The target is the SAV_6107 family HEPN domain-containing protein from Sciscionella.

Target sequence: MSALIDFPVGVRRGPGRVLERKVAFDPASAAVPLLREADRALLEAEWEAEPTGKFTSAYLAALRGAAAMLALRGRPHRGRSKPTSAWLLLSKVAPELGEWAEIFAAVSPVNAAVSAGIHKPMTAGFAEDMVRKTGQFLAVVERAMPQREP

Starting binder sequence: MIEVKSNMSLEEYKEILKELVEIVRDRYEEMSEEEKKSFEEKINWLGGIEYLEELLNRDFDDKGSVLAAIFLAIMAIADME

Predicted starting complex, target first:
């Protein structure tokens, strides 16, 4: 049975006209798939030899783990849709993961700088540490997932 | 209403994803430069606007991958508010 998610979804139908639409979607159905995307990104990070690419792939994997938790536990309240950080959202829906959210939030500026092409030399050790932390985080997320029988 | 049902085909999921991503792009194109900057910061965690364009071109081969993308698109729409 699908859960109703009330999003004001606009579709342009002419000059300046927007139609409100609703999406009936059970977000929990995306939780395991999102964790699988996280696992793929982490594997990609493990194989990447260049430290900057390794870091960004590992950080992306962590973001997909956070998204899996958001999908599983529901999105934040619409009346409180002010938070923009995935890590703030994670701490709201999963307070027990708050320390993980702090760890990844602390490196968020590094990912933003790399994405913007503002690169500082990154050591292999720093990138490898991110891979290790992301792996630990995803293991915790996996334990929170419902058991799934293929 | 857009319905994401558990027994839909891969192609039906892909059509839903396309519709959601186009909604994000249409709203983004209507934003002021100030609104665009704010929105881009909000969706940086998705991979930015470039990720959404990649989704439109991705050759999806399994339903799980499309469902994950649908969720991320819905989150992007929620971030536009």
């Amino acid at each position: 049975m699908s859960a109703l998610i009330d999003f004001p979804v606009g579709v342009r139908r002419g000059p300046g006209r927007v139609l409100e639409r609703k999406v009936a979607f059970d977000p929990a159905s995306a939780a395991v798939p999102l964790l699988r995307e996280a696992d793929r990104a982490l594997l990609e990070a493990e194989w990447e030899a260049e430290p900057t690419g390794k870091f960004t792939s590992a950080y992306l994997a962590a973001l997909r783990g956070a998204a899996a938790m958001l999908a599983l536990r529901g999105r934040p309240h619409r009346g409180r849709s002010k938070p923009t950080s995935a890590w703030l959202l994670l701490s709201k829906v999963a307070p027990e993961l708050g320390e993980w959210a702090e760890i990844f939030a602390a490196v968020s500026p590094v990912n933003a700088a790399v994405s913007a092409g503002i690169h500082k030399p990154m050591t292999a050790g720093f990138a490898e540490d991110m891979v290790r932390k992301t792996g630990q985080f995803l293991a915790v997320v996996e334990r929170a997932m419902p058991q799934r029988e293929p | 209403m857009i319905e994401v049902k558990s027994n839909m085909s891969l192609e039906e999921y892909k059509e839903i994803l396309k519709e959601l991503v186009e909604i994000v792009r249409d709203r983004y194109e209507e934003m002021s430069e100030e609104e665009k900057k704010s929105f881009e910061e909000k969706i940086n965690w998705l991979g930015g606007i470039e990720y959404l364009e990649e989704l439109l071109n991705r050759d999806f081969d399994d339903k799980g991958s499309v469902l994950a993308a649908i969720f991320l698109a819905i989150m992007a729409i929620a971030d536009m508010e």

All structures here are predicted, and every outcome is computed from them rather than measured.

## Candidate 1: V4F and D26Y

The binder's Val4 sits in a strand, where it forms a backbone hydrogen bond with target Ala24 and rests against Phe25. Binder Asp26, in the first helix, only grazes target Arg12. Making both aromatic, with V4F and D26Y, is computed to be strongly unfavorable.

Phe4 contacts target Val23, Ala24 and Phe25 but lacks the backbone bond, while Tyr26 just reaches target Val11. The larger side chain at position 4 may disturb strand pairing, though the two changes cannot be separated. The starting design stays.

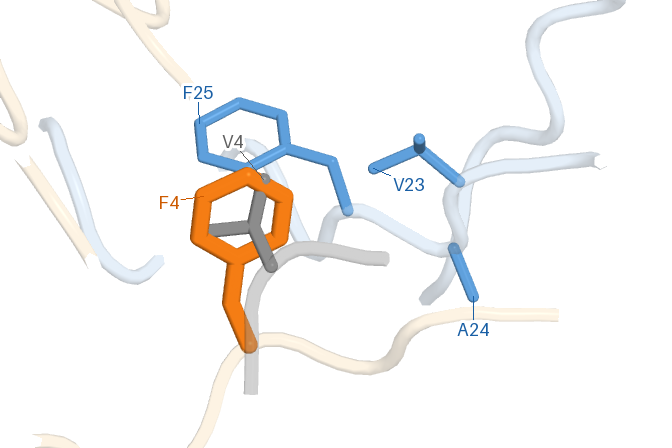
V4F beside target Val23, Ala24 and Phe25, with the old side chain in gray, the new one in orange and target residues in blue. Throughout, dashed lines are the polar contacts of just the one model drawn; the text counts only contacts that most of the models share.

## Candidate 2: L72P and E81Q

L72P replaces a leucine in the binder's fourth helix that lies against target Leu34 and Arg64. E81Q neutralizes the last side chain, which touches target Pro8. The pair is computed to be favorable, and both changes are carried forward.

Pro72 has no lasting target contact, and Gln81 only brushes target Pro8 and Arg80. Elsewhere, binder Glu41 and Lys42 reach target Pro83 and Arg78, respectively, and binder Trp45 trades target Leu63 for Ala67, while some fourth-helix packing is lost. Proline usually strains a helix, so it may alter how the binder settles, but the contacts do not clearly explain the gain.

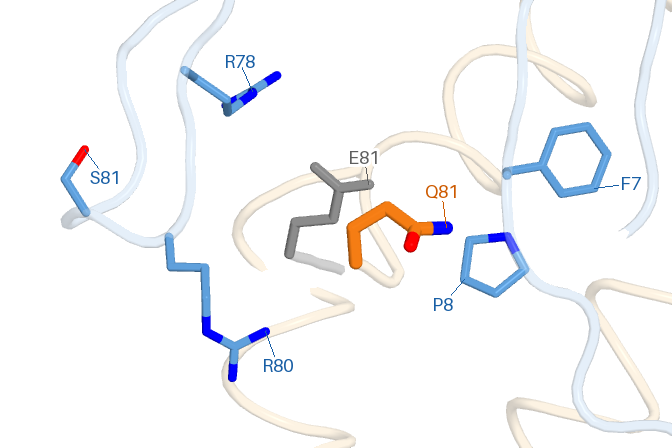
E81Q with target Phe7, Pro8, Arg78, Arg80 and Ser81.

## Candidate 3: E3S, A68V, I70Q and Q81K

E3S alters a strand residue touching target Ala24, and Q81K the loosely engaged end. In the fourth helix, A68V enlarges an alanine nestled against target Pro33, Leu34 and Glu37, while I70Q replaces an isoleucine on target Phe25. Together they are computed to be highly unfavorable and are dropped.

The binder can no longer be placed reliably. Crowding at position 68 and lost hydrophobic packing at 70 are both plausible causes.

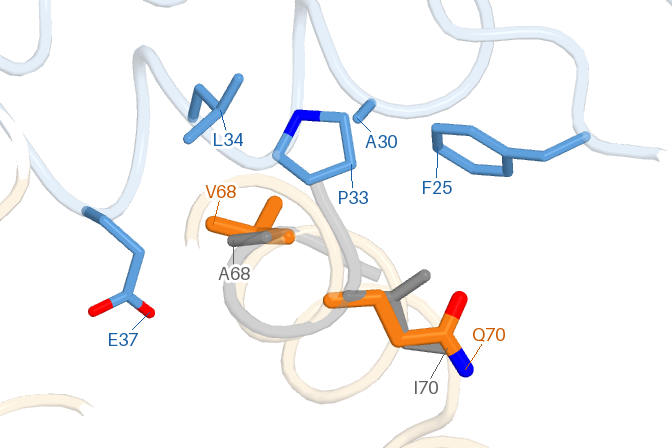
A68V and I70Q laid onto the earlier design's pose, with target Phe25, Pro33, Leu34 and Glu37.

## Candidate 4: M1D

The binder's first residue lies against target Leu4 and Lys22. M1D, which makes it short and acidic, is computed to be very unfavorable, so Met1 remains.

Asp1 finds no stable partner, the binder shifts, and its Ile77 leaves target Phe7. In this setting, methionine may help hold the start of the strand in place.

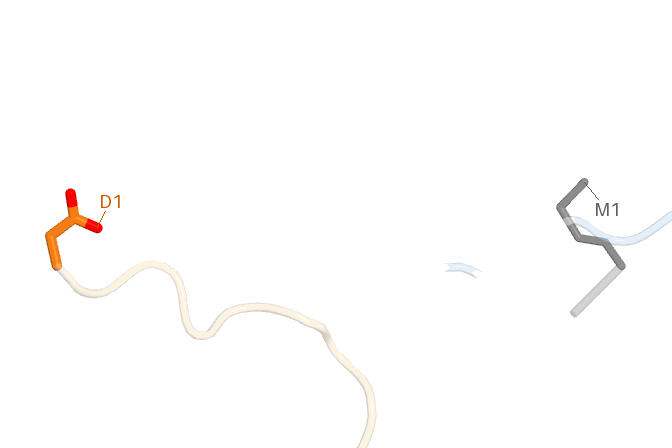
M1D, with the old binder laid onto the new pose and no target residue near enough to draw.

## Candidate 5: F71Y

Binder Phe71, in the fourth helix, occupies a hydrophobic pocket lined by target Phe25, Pro27, Ala30, Leu34 and Ala71. F71Y adds a hydroxyl to its ring. This change is computed to be favorable and joins the best design so far.

Tyr71 keeps the same neighbors, while binder Glu41 loosens from target Pro83. No new hydrogen bond appears to explain the gain; the slightly longer side chain may simply fill the site better.

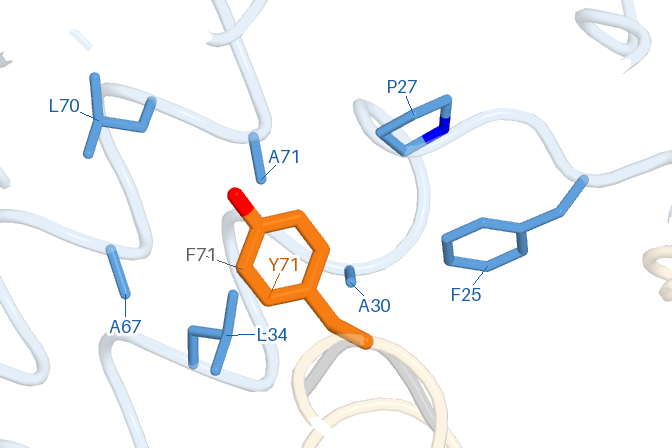
F71Y among target Phe25, Pro27, Ala30, Leu34 and Ala71.

## Candidate 6: E30K, E41K, L46I and Q81E

E30K, E41K and L46I alter helical residues that skim target Val11 and Arg12, Pro83, and Arg64, respectively. Q81E restores glutamate where glutamine now rests on target Phe7 and Pro8. The set is computed to be neutral and is not kept.

Lys30, Lys41 and Glu81 hold no steady contacts. The Ile46 backbone bonds to target Arg64, and binder Arg58 gains a salt bridge with target Glu37. Either these positions matter little, or gains and losses cancel.

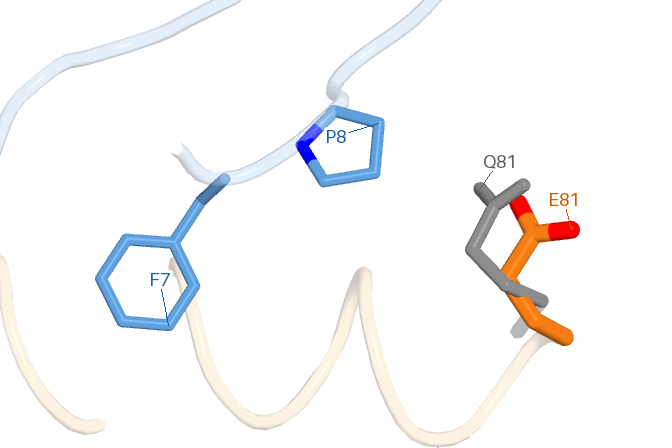
Q81E beside target Phe7 and Pro8.

## Candidate 7: W45L

From the binder's second helix, Trp45 covers target Ala67, Leu70 and Ala86. Shrinking it with W45L is computed to be unfavorable, and tryptophan stays.

Leu45 makes a backbone hydrogen bond to target Arg64 but gives up that packing. The binder moves, and its Ser65 loses a hydrogen bond to target Arg40. Leucine, though hydrophobic, probably cannot span the patch as the broad indole ring does.

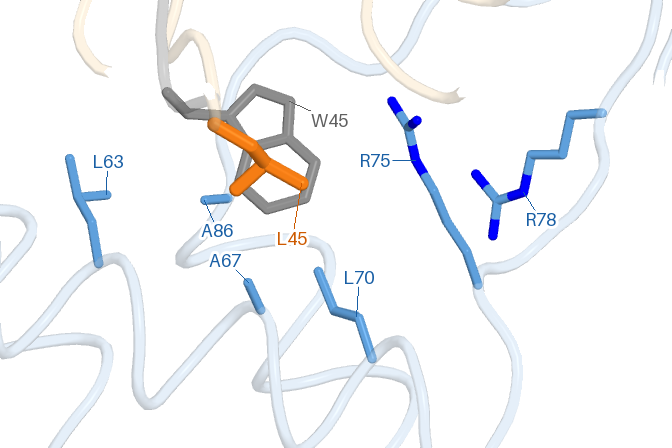
W45L with target Leu63, Ala67, Leu70 and Ala86.

## Candidate 8: S6D, Y71F, P72M and I74L

S6D and P72M change binder residues with no regular target partner. Y71F returns phenylalanine to the pocket, and I74L reshapes a fourth-helix side chain touching target Ile5, Val23 and Phe25. The combination is computed to be strongly unfavorable and is set aside.

No dependable bound arrangement emerges. Y71F undoes an earlier gain, but designs with Phe71 have docked before, so the other changes probably contribute.

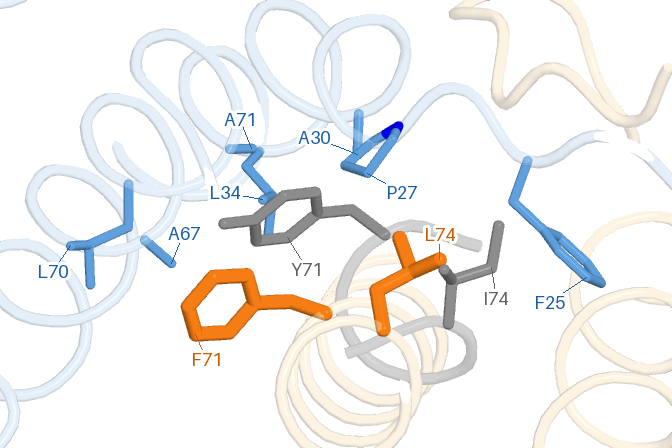
Y71F and I74L with target Phe25, Pro27, Ala30 and Leu34.

## Candidate 9: M1D, R27E, E41R and I74Y

M1D replaces the methionine on target Lys22. R27E and E41R reverse charges in the first and second helices, where contact is faint: the former near target Pro8 to Gly10, the latter near target Pro83. I74Y puts a ring where isoleucine meets target Ile5, Val23 and Phe25. The result is computed to be favorable, and all four changes are carried forward.

Tyr74 keeps those neighbors and adds target Phe7, Glu27 forms a salt bridge with target Arg12, and binder Leu20 reaches target Val23. Asp1 touches target Lys22 and bonds to its backbone, while Arg41 stays free. Broader aromatic packing and charge pairing may both help, but neither is isolated. M1D was very unfavorable alone, so its effect may depend on the accompanying changes.

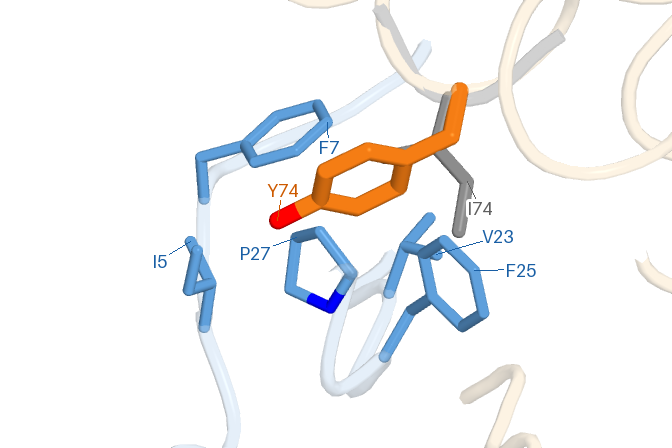
I74Y with target Ile5, Phe7, Val23, Phe25 and Pro27.

## Candidate 10: E30V

Glu30, in the binder's first helix, leans on target Arg12. E30V is computed to make essentially no difference, leaving the best design so far as it is.

Val30 lets go of the target. The contact seems dispensable, perhaps because binder Glu27 already pairs with that arginine.

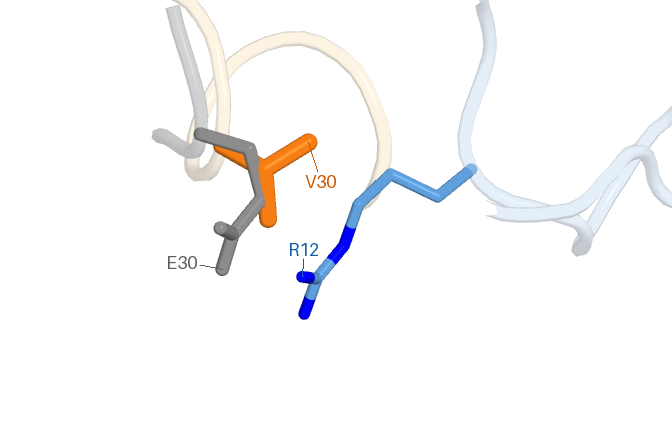
E30V beside target Arg12.

## Candidate 11: V4M

V4M puts a longer, flexible side chain on the strand residue that bonds to target Ala24 and touches Phe25. It is computed to be unfavorable, so valine is retained.

Met4 preserves both interactions and reaches target Val23, but binder Ile2 and Tyr74 lose their hold on that residue. Methionine appears to displace its own neighbors. Like phenylalanine earlier, it may be too large here.

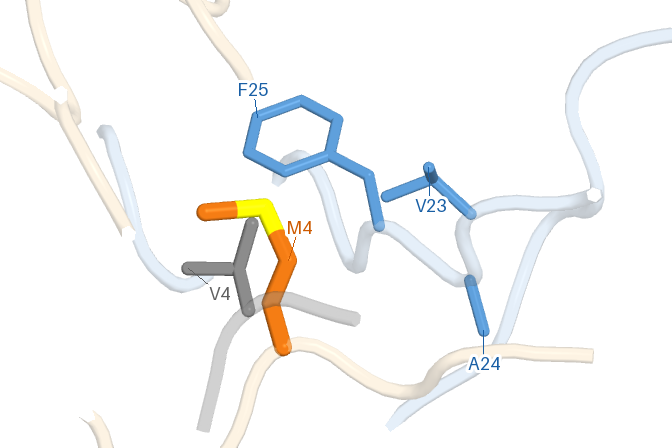
V4M with target Val23, Ala24 and Phe25.

## Candidate 12: I2V, E30R, Y74F and I77V

I2V trims a strand residue that contacts target Arg21 and Val23 and pairs with the backbone of Lys22 and Ala24. E30R reverses the charge beside target Arg12. Y74F removes the hydroxyl from the ring on target Ile5, Phe7, Val23 and Phe25, and I77V shortens another partner of Phe7. This candidate is computed to be unfavorable and is discarded.

Val2 keeps the backbone bonds but loses target Arg21, Arg30 has no steady partner, and binder Asp1 releases target Lys22. Phe74 now meets target Ala3, Ile5 and Phe25, and Val77 meets target Ile5, so both leave Phe7. Several small losses may add up, despite new contacts elsewhere.

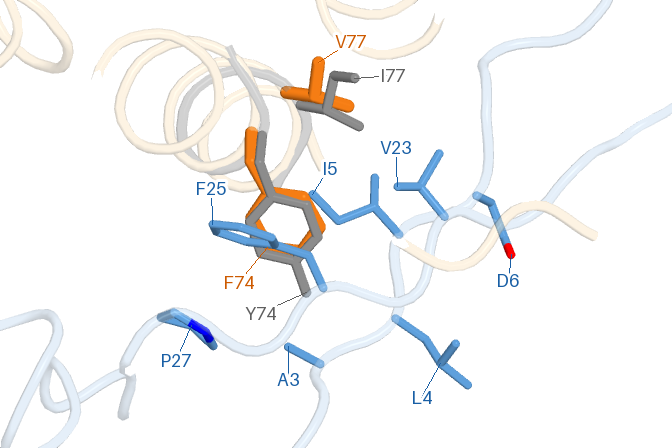
Y74F and I77V with target Ala3, Ile5, Val23 and Phe25.

## Candidate 13: I2M and Y71W

I2M removes the branching from the strand residue on target Arg21 and Val23, while Y71W enlarges the ring in the pocket around target Phe25 and Leu34. The computed effect is highly unfavorable, and neither is kept.

Trp71 gains target Ala67 and Leu70 but loses Phe25. The binder shifts, and Met2 comes away from the target, backbone bonds included. An oversized ring could pull the strand out of place, or methionine could support the strand less well.

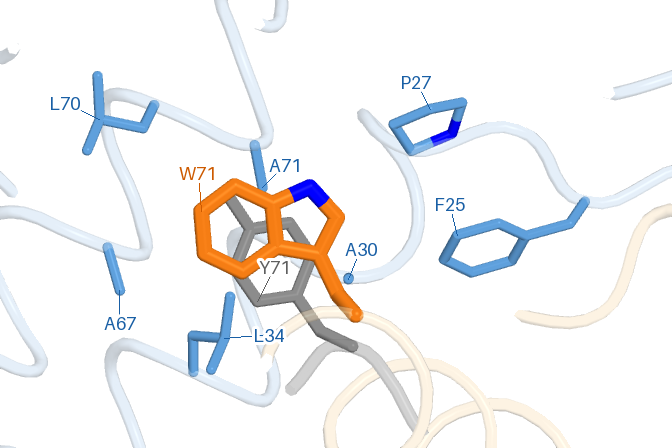
Y71W among target Phe25, Pro27, Leu34, Ala67 and Leu70.

## Candidate 14: K42I and A78K

K42I removes a second-helix positive charge lying near target Lys82. A78K lengthens a fourth-helix alanine that grazes target Phe7. Together they are computed to be unfavorable, and the best design so far stands.

Ile42 rests on target Pro83, while Lys78 finds no lasting partner. Contacts rearrange elsewhere, with binder Ile2 losing target Arg21 and binder Ile23 moving from target Val9 to Arg21. Any relief of charge repulsion seems outweighed, possibly by placing lysine beside a hydrophobic patch.

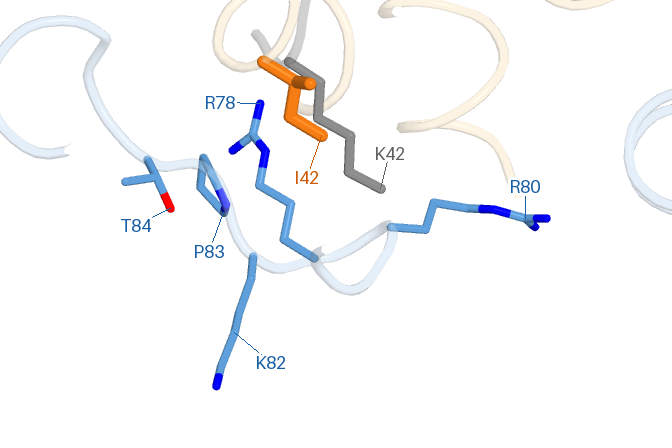
K42I with target Arg78, Arg80, Lys82 and Pro83.

## Candidate 15: I2Y and A68V

I2Y brings a ring to the strand position on target Arg21 and Val23, and A68V adds bulk against target Pro33, Leu34 and Glu37. The pair is computed to be very unfavorable and is not adopted.

Val68 keeps alanine's neighbors, but the binder is repositioned: Tyr2 lies on target Val32, without its strand pairing. Either enlargement could be responsible.

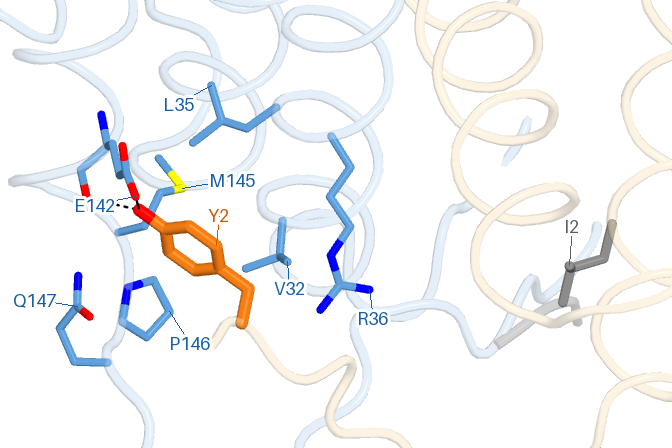
I2Y with the old binder laid onto the new pose, near target Val32, Leu35 and Arg36.

## Candidate 16: A68V

A68V now comes alone, at the alanine facing target Pro33, Leu34 and Glu37. It is computed to be strongly unfavorable, so Ala68 stays.

Valine touches the same residues, yet the binder shifts and its Ser65 loses the hydrogen bonds to target Glu37 and Arg40. The branched side chain probably wedges closely packed helices apart. This change could by itself account for candidate 15, and may have contributed to candidate 3.

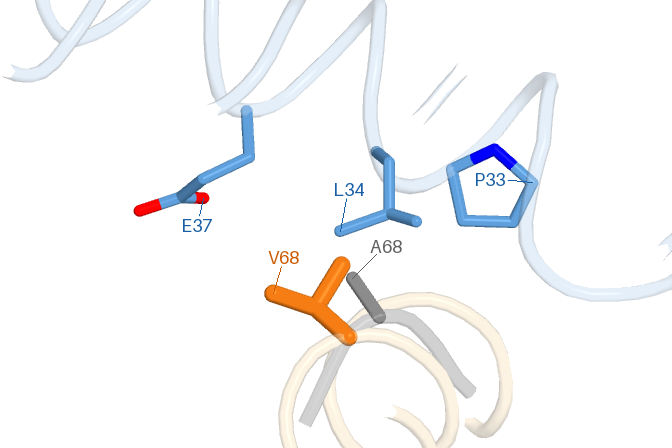
A68V against target Pro33, Leu34 and Glu37.

## Candidate 17: Y71M

Y71M substitutes a flexible chain for the ring among target Phe25, Pro27, Ala30, Leu34 and Ala71. Computed to be highly unfavorable, it is left behind.

Met71 reaches most of the pocket but misses target Pro27, and binder Trp45 loses contact with target Arg75. The site likely prefers the flat, rigid surface of a ring.

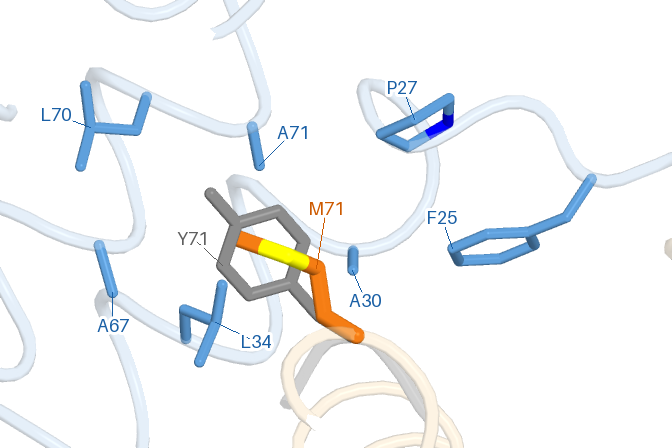
Y71M among target Phe25, Pro27, Ala30, Leu34 and Ala71.

## The resulting design

The best design overall is candidate 9, which carries M1D, R27E, E41R, F71Y, L72P, I74Y and E81Q. It is computed to be far more favorable than the start, and its interface is predicted with confidence.

Final binder sequence: DIEVKSNMSLEEYKEILKELVEIVRDEYEEMSEEEKKSFERKINWLGGIEYLEELLNRDFDDKGSVLAAIYPAYMAIADMQ

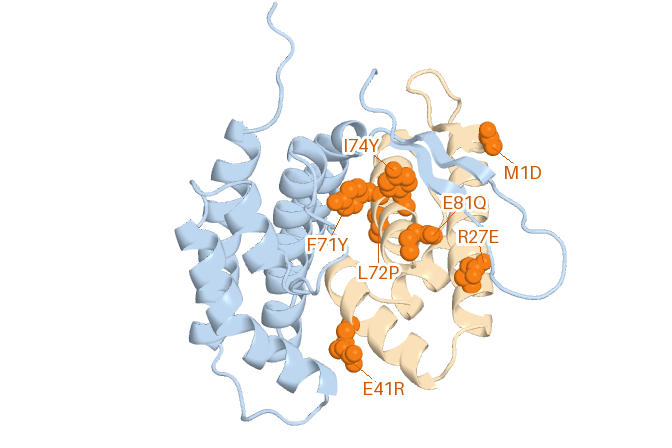
The whole final complex, with the target in pale blue, the binder in pale orange and side chains that differ from the start as orange spheres.

The predictions favor a binder whose opening strand pairs with the backbone of target Lys22 and Ala24, using the compact, branched Ile2 and Val4. On the binder's fourth helix, they favor tyrosine at 71 for the pocket around target Phe25 and Leu34, and a small alanine at 68, with nearby Ser65 bonding to target Glu37 and Arg40. A broad tryptophan at binder position 45 covers target Ala67, Leu70 and Ala86.

The favored design also sets Tyr74 and Ile77 against target Phe7, and pairs its acidic Glu19, Glu27, Asp62 and Asp79 with target Arg21, Arg12, Arg40 and Arg75, respectively, though none of these is tested alone. Binder position 30 appears tolerant of substitution.

The predictions argue against extra bulk at binder positions 4 and 68, a smaller side chain at 45, and loss of the ring at 71. Replacing Ile2 or placing tryptophan at 71 also looks risky, on evidence from combined changes only. Above all, they favor side chains that fill the target's hydrophobic patches while leaving the strand pairing and close helix packing intact.